User: A lysine on a helix of my target, a DUF4019 domain-containing protein from Bacteroidota, meets two aromatic rings and an aspartate from an antibody Fv. What does the surrounding site want from a binder?

Target sequence: MKKILLLSLLTFLTHYSYCQSTPESIVAEFFKEYPKGPAKAVETLYATNPWSTRNRDGIEQIKSEVNKLTLDYVGKYHGYEPITKRHAGNSFALHSYLVRYDRQPLRFTFEFYKADDKWIVYAFKFDSNIDDELEESAKLNYFSSEPK

Starting Fv: VH: EVQLQESGPSLVKPSQTLSLTCSVTGDSIDGVFWSWIRKFPGNKLEYMGYIFDARLPSYHPSLKSRISITRDTSKNQHYLQLSSVTTEDTATYYCANNRDLYWGEGTLVTVSA VL: DIVLTQSPATLSVTPGDSVSLSCRASQSVGRSQHWYQQKSHESPRLLIKYGTTRVSGIPSRFSGSGSGTDFTLSINSVETEDFGMYFCQQDHSQIDTFGGGTKLEIK

Here is the predicted structure of the unmutated complex.
């Protein structure tokens, strides 16, 4: 009995160690839940950070905003793909994603913090400024393109 | 210190198009949901629709055939057009943002022959 | 659409009375419910956001409580400037909805 219980506990602890949270894993879980309920996905995202409840109004605002991204407004959700990853040292990360809908893309931006050994969500937002930024970027690289 | 100001004609004839402008100062209209709301005589409020940085709006289903919400980022303005108006469209019209839950001062539009 | 039912429709009181205004949602809106005051010829003024958070500059005699489907705005010791219309709003769903309002008037 005690040997079987100990082995079960060790198996549980080993599986727990192999399931470390990373920024990428947190994002993957968010987008797995997103099409089932966008506001709930945001709630679960911020549940990774026990300090986030000190800004409950900000969380409720973003939940309300994602609920407006309806089938009638942006069309069907088709998934996500990375745009860029930035970091400050090894403990603060910004990951942005292109989120594809029938009508248009949006950019979802996640910020993560690791005070000790666990990544938590620091911030989440979205915007539609990708086209303007690409047009501006194209102007900056206009004369720097290699000959074809 | 966001400020919202509705402007446009106060009298519109039946069957014409009602056109209103919301001018925003103290913040950019990018990255925020902007709404139009109207208050009928008798104090009933109707959420008409919204626009976000996406170039397409969302509308209340009862207005979908007659309403247009658009924006001009360079002027920091967004617009409401309501076509084929009747006397039942007489109301005070407000623009609002969903971030600060803040409403403009409103403008009374009367639809009368 | 989520229907918000405000009660009572009219509340007649004397300054100094304490009152409670009710807003009931036809389905849960979580904490995405807000209270506004509107006086004649003025725009709506946000009093309470997200069910319970009093907005900066709003007197402490105003308070909000509730979540889910049942929300209450309380005014402790009504002042003469408090008379007017009170509206609740939900922004949980795609289309925001408003209650029919409660008129607070002098007895």
């Amino acid at each position: 009995m005690k040997k079987i219980l100990l082995l079960s506990l060790l198996t549980f602890l080993t599986h727990y160690s192999y399931c470390q949270s990373t920024p990428e894993s947190i994002v993957a879980e968010f987008f797995k839940e997103y099409p089932k309920g966008p506001a709930k996905a945001v709630e679960t995202l911020y549940a990774t950070n026990p300090w986030s409840t000190r800004n409950r109004d900000g969380i409720e605002q973003i939940k309300s905003e994602v609920n407006k991204l309806t089938l009638d407004y942006v069309g069907k959700y088709h998934g996500y793909e990375p745009i860029t990853k930035r970091h400050a040292g090894n403990s603060f990360a910004l990951h942005s994603y292109l989120v594809r809908y029938d009508r248009q893309p949006l950019r979802f931006t996640f910020e993560f913090y690791k005070a000790d050994d666990k990544w938590i969500v620091y911030a989440f937002k979205f915007d539609s400024n990708i086209d303007d930024e690409l047009e501006e970027s194209a102007k900056l690289n206009y004369f720097s393109s290699e000959p074809k | 210190e966001v400020q919202l100001q509705e402007s446009g004609p106060s009298l519109v004839k039946p069957s014409q198009t009602l056109s209103l402008t919301c001018s925003v100062t103290g913040d950019s209209i990018d990255g925020v949901f902007w709404s139009w709301i109207r208050k009928f005589p008798g104090n009933k409020l109707e959420y008409m629709g919204y626009i976000f940085d996406a170039r397409l709006p969302s509308y209340h289903p009862s207005l979908k055939s007659r309403i247009s919400i658009t924006r001009d980022t360079s002027k920091n303005q967004h617009y409401l057009q309501l076509s084929s108006v009747t006397t039942e469209d007489t109301a005070t019209y407000y623009c609002a943002n969903n971030r600060d839950l803040y409403w403009g001062e409103g403008t009374l539009v009367t639809v009368s022959a | 659409d989520i229907v918000l039912t405000q009660s009572p429709a009219t509340l007649s009181v004397t300054p100094g009375d304490s009152v409670s205004l009710s807003c009931r949602a036809s389905q849960s809106v979580g904490r995405s419910q807000h209270w506004y005051q509107q006086k004649s010829h003025e725009s709506p003024r946000l009093l309470i956001k997200y069910g319970t958070t009093r907005v900066s500059g709003i007197p402490s005699r105003f308070s909000g409580s509730g979540s889910g489907t049942d929300f209450t705005l309380s005014i402790n010791s009504v002042e003469t400037e408090d008379f007017g219309m009170y509206f609740c709003q939900q922004d949980h769903s795609q289309i925001d909805t408003f209650g029919g309002g409660t008129k607070l008037e002098i007895k």

Model: That lysine is K68, and around it lie acidic helix residues and the aromatics Y73 and F126. Every structure and outcome here comes from computation rather than measurement. Binder residues carry VH or VL, and residues without a prefix are the target's. Numbering runs sequentially along each chain, following no antibody scheme.

User: With the starting design as the running best, what happens to binding with VH F52→L, VL Y50→T and VL D96→W?

Model: Binding probably deteriorates. Beforehand, VH F52 rests against F126 and D127, VL Y50 covers D57, E60 and Q61, and VL D96 forms a salt bridge with K68. The mutant has no reliable pose, so the cost of losing two rings and a charge pair is only an inference.

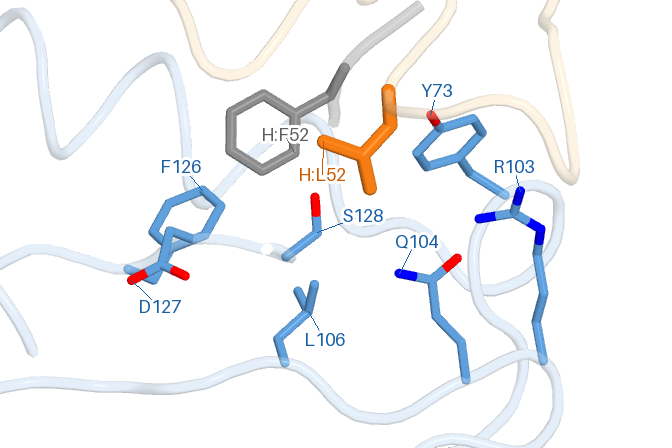
VH F52→L is shown with the old side chain gray, the new one orange, and target residues, including F126 and D127, blue. Here and below, any dashes link polar atoms that lie close in one sampled model; the description keeps to bonds found in a majority of the models.

User: Which way does affinity move with VH D30→E and VH R99→Y?

Model: Downward, by prediction. In the running best, VH D30 only grazes N129, while VH R99 lies against Q61. The new contacts are uncertain. A rigid ring may fit poorly beside Q61, but neither replacement is tested alone.

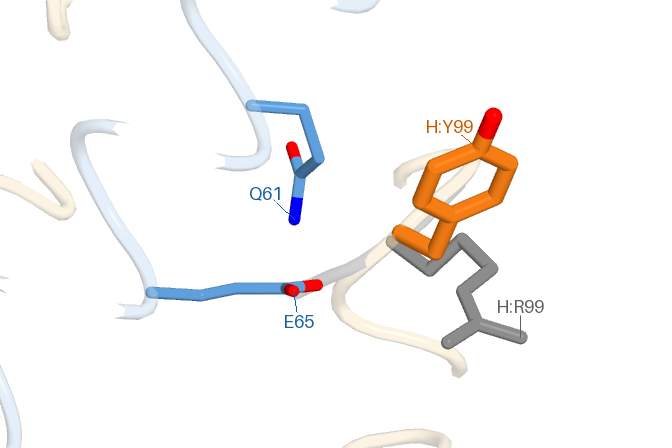
VH R99→Y is shown with target Q61 and E65.

User: Do VH F33→V, VH I51→R and VH R55→K compromise recognition?

Model: Yes, predicted recognition suffers severely. VH F33 originally touches E65, K68 and F126, VH R55 pairs with D131, and VH I51 has no steady contact. The mutant cannot be placed with confidence. Valine may leave the ring's space unfilled, though the other replacements could share the blame.

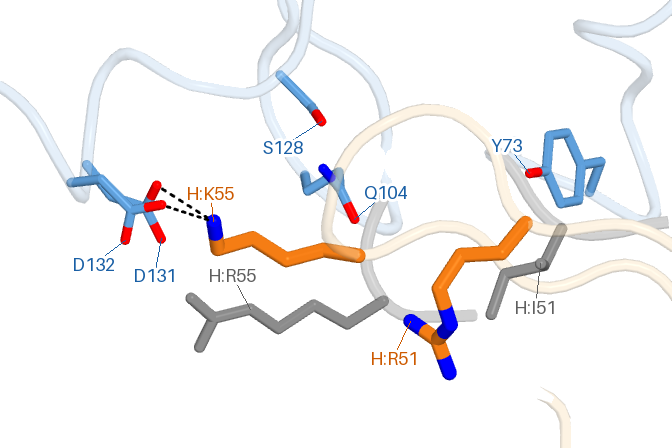
VH R55→K and VH I51→R appear with target Y73, S128 and D131.

User: How does VH P57→E compare with the running best in affinity?

Model: It is predicted to match closely, and it is not kept. Proline just brushes Y73, whereas glutamate makes a salt bridge with R103. The cost of stripping water from the charges may cancel that gain.

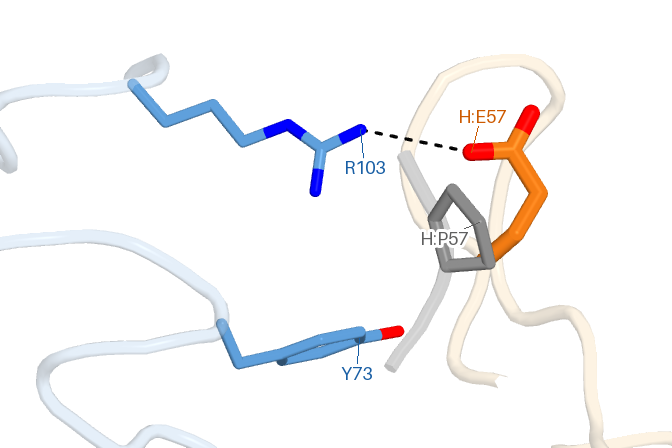
VH P57→E is shown with target Y73 and R103.

User: What happens to binding with VH F33→K, VH N98→Q and VL Y50→R?

Model: It probably deteriorates sharply, and no dependable pose emerges. The rings of VH F33 and VL Y50, which lie against the target's helical face, are gone, while VH N98 has only a glancing contact with K68 to lose. Positive charges might seem suited to E65, D57 and E60, but they may be poor substitutes for flat aromatic surfaces.

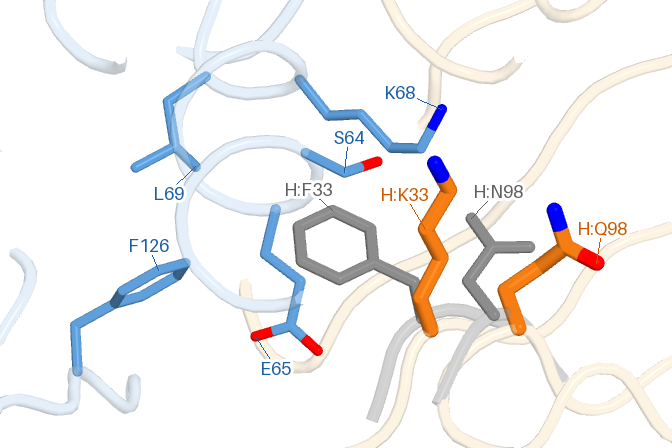
VH F33→K and VH N98→Q are laid onto the earlier pose, with target E65, K68 and F126.

User: Where does affinity go with VH I51→V, VH D53→E and VL D96→Y?

Model: It is expected to fall. In the running best, VH I51 makes no lasting contact, VH D53 sits against S128, and VL D96 pairs with K68. Tyrosine cannot supply that charge and glutamate may be too long, but the mutant's placement is too uncertain to tell.

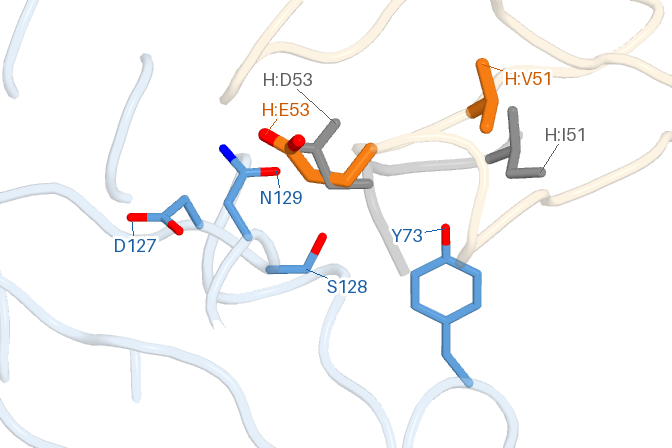
VH D53→E and VH I51→V appear with target D127, S128 and N129.

User: Do VH F33→T and VL T53→Y compromise recognition?

Model: Yes, modelled recognition weakens. The mutant gives up the ring beside E65, K68 and F126, along with the threonine that hydrogen-bonds to D57. Its own contacts are unresolved. Every mutant lacking VH F33 fares worse, which suggests the ring matters, although each carries other replacements.

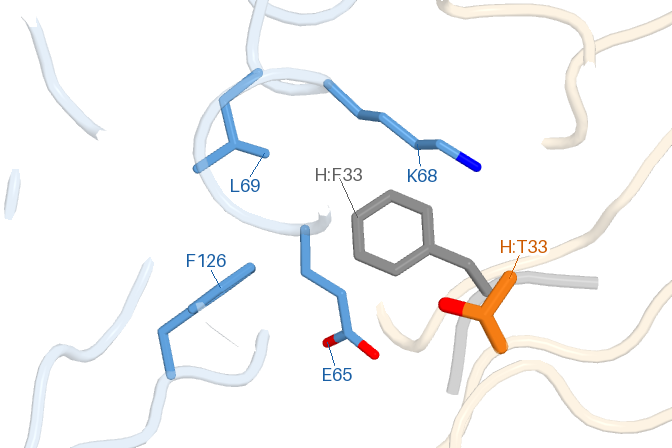
VH F33→T is shown with target E65, K68 and F126.

User: How does a mutant with VH Y50→L, VH R99→S and VL H92→F compare with the running best?

Model: It comes out ahead in predicted affinity, and all three replacements enter the running best. VH L50 keeps tyrosine's contacts with K68 and Y73. Where arginine leans on Q61, VH S99 hydrogen-bonds to it through the backbone and also bonds to E65. VL F92, like histidine, only skims N67. Elsewhere, VH D100 gains a hydrogen bond to Q61 and VH F52 reaches S128. A small polar residue may let CDR-H3 settle against the helix, though the gain belongs to the whole set.

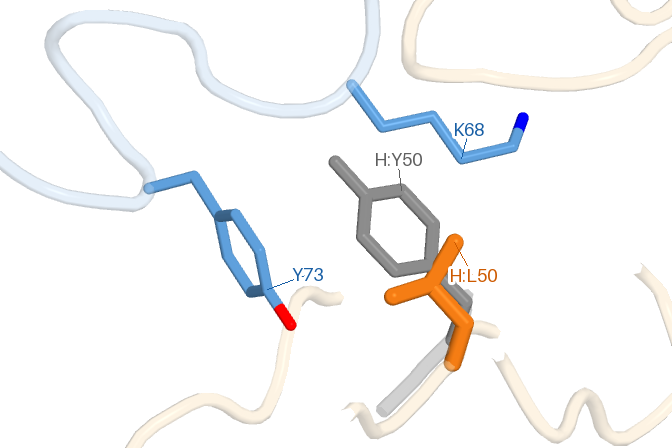
VH Y50→L is shown with target K68 and Y73.

User: What happens to binding with VH D30→E and VH I51→L?

Model: It probably stays level, so neither is kept. Either acid at VH position 30 only grazes N129, and VH position 51 goes from brushing Y73 to no steady contact. These conservative replacements seem too peripheral to matter.

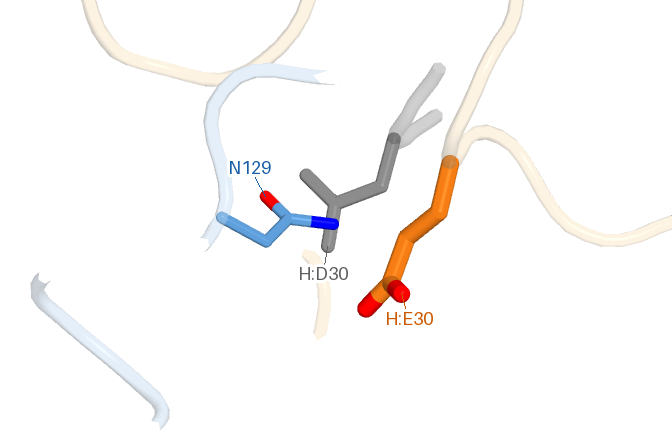
VH D30→E is shown with target N129.

User: Which way does affinity move with VH L50→Y?

Model: Downward, by prediction, so leucine stays. Both side chains contact K68 and Y73, but with tyrosine restored, VH F52 loses S128. This single reversal shows that leucine is favored in this background, perhaps because the larger ring shifts how CDR-H2 sits.

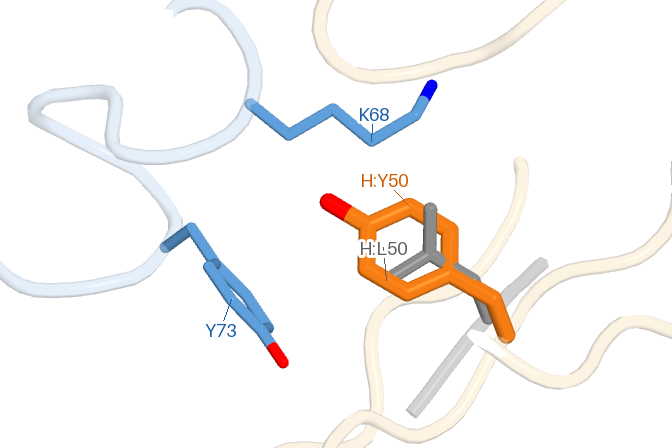
VH L50→Y is shown with target K68 and Y73.

User: Do VH D30→R, VH S99→A and VL F92→L compromise recognition?

Model: Yes, recognition is expected to weaken. VH A99 loses serine's hydrogen bonds to Q61 and E65, while VH D100 lets go of Q61 and VH L50 of K68. VH R30 makes fuller contact with N129, and VL L92 still only skims N67. The missing hydroxyl is a plausible cause, though it is not isolated.

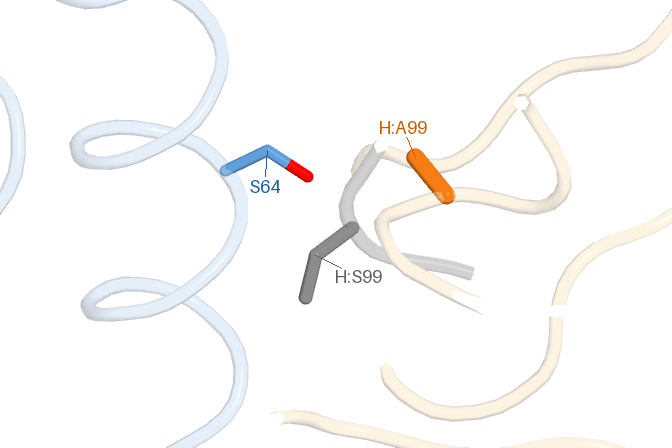
VH S99→A appears with target S64, the old binder laid onto the new pose.

User: How does a mutant with VL R31→S, VL Y50→H and VL F92→Q compare in affinity?

Model: It is predicted to fall far short of the running best, with no trustworthy pose. VL R31 lies against R56 and E60, despite sharing the charge of R56, VL Y50 spans D57, E60 and Q61, and VL F92 hardly reaches N67. Lost surface contact may outweigh any relief from repulsion.

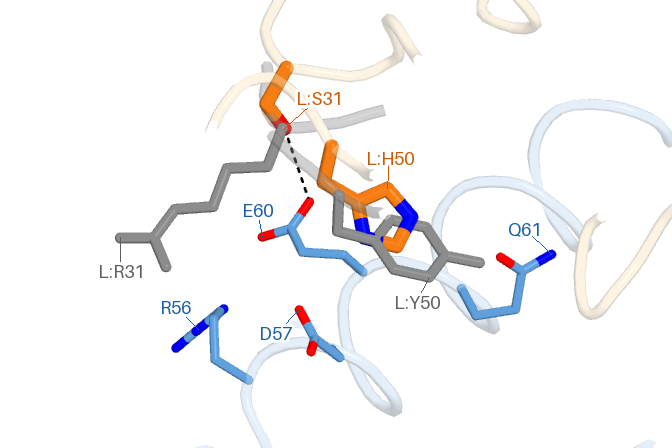
VL Y50→H and VL R31→S appear with target R56, D57, E60 and Q61.

User: What happens to binding with VH S58→W and VL Q94→N?

Model: It probably improves greatly, and this mutant becomes the running best. VH W58 keeps serine's contact with Y73 and adds a hydrogen bond to D72. VL N94 trades glutamine's bond to the K68 backbone for bonds to T70 and D72, while resting against K68 and T70. The VH P57 backbone gains a bond to R103, although VH L50 loses K68. A broad ring and a shorter amide appear to suit this patch, but their contributions cannot be separated.

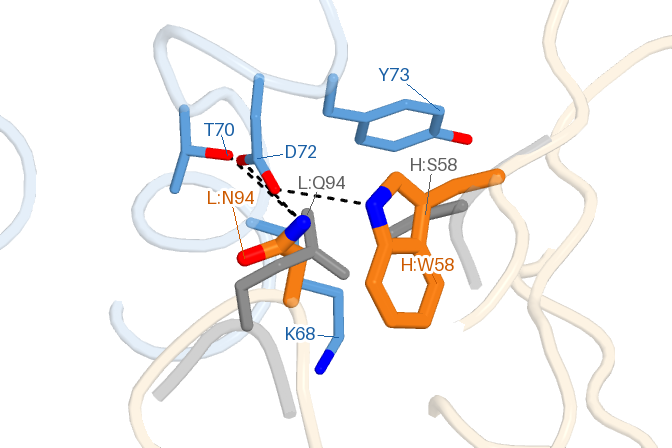
VL Q94→N and VH S58→W appear with target K68, T70, D72 and Y73.

User: Where does affinity go with VL D91→V?

Model: Computed affinity drops. Valine keeps the backbone hydrogen bond to S64 but lacks aspartate's side-chain bond to it. Farther away, VH D53 loses contact with S128 and VH L56 with V74. A branched, nonpolar side chain may sit awkwardly in this polar spot and shift the Fv.

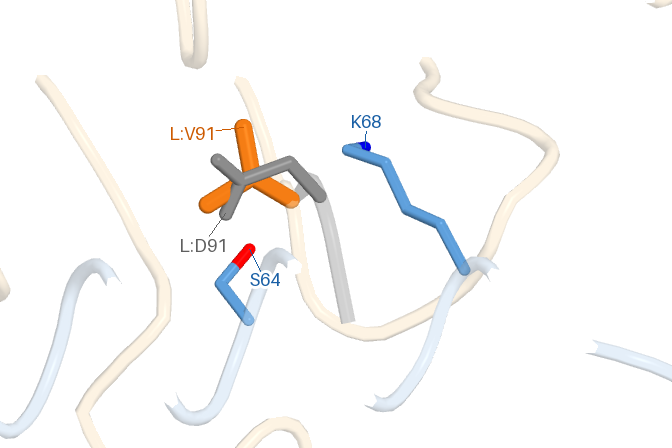
VL D91→V is shown with target S64 and K68.

User: Does VL D91→N compromise recognition?

Model: No, predicted recognition improves, and asparagine joins the running best. It also lacks the side-chain bond to S64, but its backbone now bonds to both S64 and K68. Losing that side-chain bond therefore cannot alone explain valine's result. The position seems to prefer a neutral, polar group of aspartate's shape.

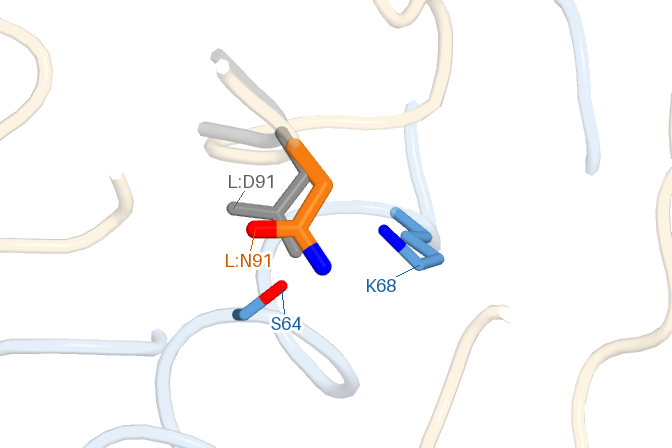
VL D91→N is shown with target S64 and K68.

User: How does a mutant with VH D53→S, VH W58→A and VL N94→A compare with the running best?

Model: It falls far short in predicted affinity. VH S53 bonds to Q104 in place of S128, VH A58 offers Y73 only a methyl group, and VL A94 keeps K68 but loses T70 and D72. Contacts also vanish between VH F33 and Y73, VH P57 and R103, and VL S93 and N67. A salt bridge from VL D96 to K68 and a backbone bond from VH F52 to Y73 appear, but apparently cannot compensate.

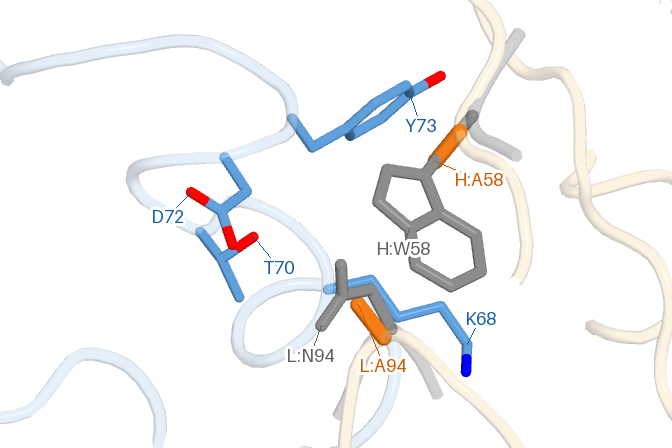
VL N94→A and VH W58→A appear with target K68, T70, D72 and Y73.

User: Which design is best overall?

Model: It carries VH Y50→L, VH S58→W, VH R99→S, VL D91→N, VL H92→F and VL Q94→N. Its modelled interface is confident, and it is predicted to bind far better than the start.

Final Fv: VH: EVQLQESGPSLVKPSQTLSLTCSVTGDSIDGVFWSWIRKFPGNKLEYMGLIFDARLPWYHPSLKSRISITRDTSKNQHYLQLSSVTTEDTATYYCANNSDLYWGEGTLVTVSA VL: DIVLTQSPATLSVTPGDSVSLSCRASQSVGRSQHWYQQKSHESPRLLIKYGTTRVSGIPSRFSGSGSGTDFTLSINSVETEDFGMYFCQQNFSNIDTFGGGTKLEIK

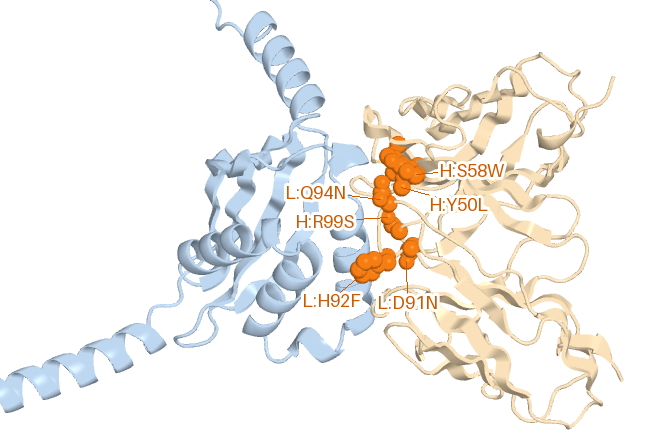
The whole final complex has the target pale blue, the binder pale orange, and side chains that differ from the start as orange spheres.

User: What does this target want from a binder?

Model: The predictions favor a hydrophobic cluster around Y73 and F126, with aromatic VH F33, VH F52 and VH W58 beside VH L50 and VH L56. They also favor compact, neutral hydrogen-bonding residues: VH S99 at Q61 and E65, VL N91 at S64 and K68, and VL N94 at T70 and D72. At the edges, the favored design keeps VL Y50 across D57, E60 and Q61, and VH R55 paired with D131.

Single replacements argue against tyrosine at VH position 50 and valine at VL position 91, and suggest that an extra salt bridge need not help. Combined replacements argue, less specifically, against trading the interface rings for small or charged side chains, or trimming the hydrogen-bonding residues to alanine.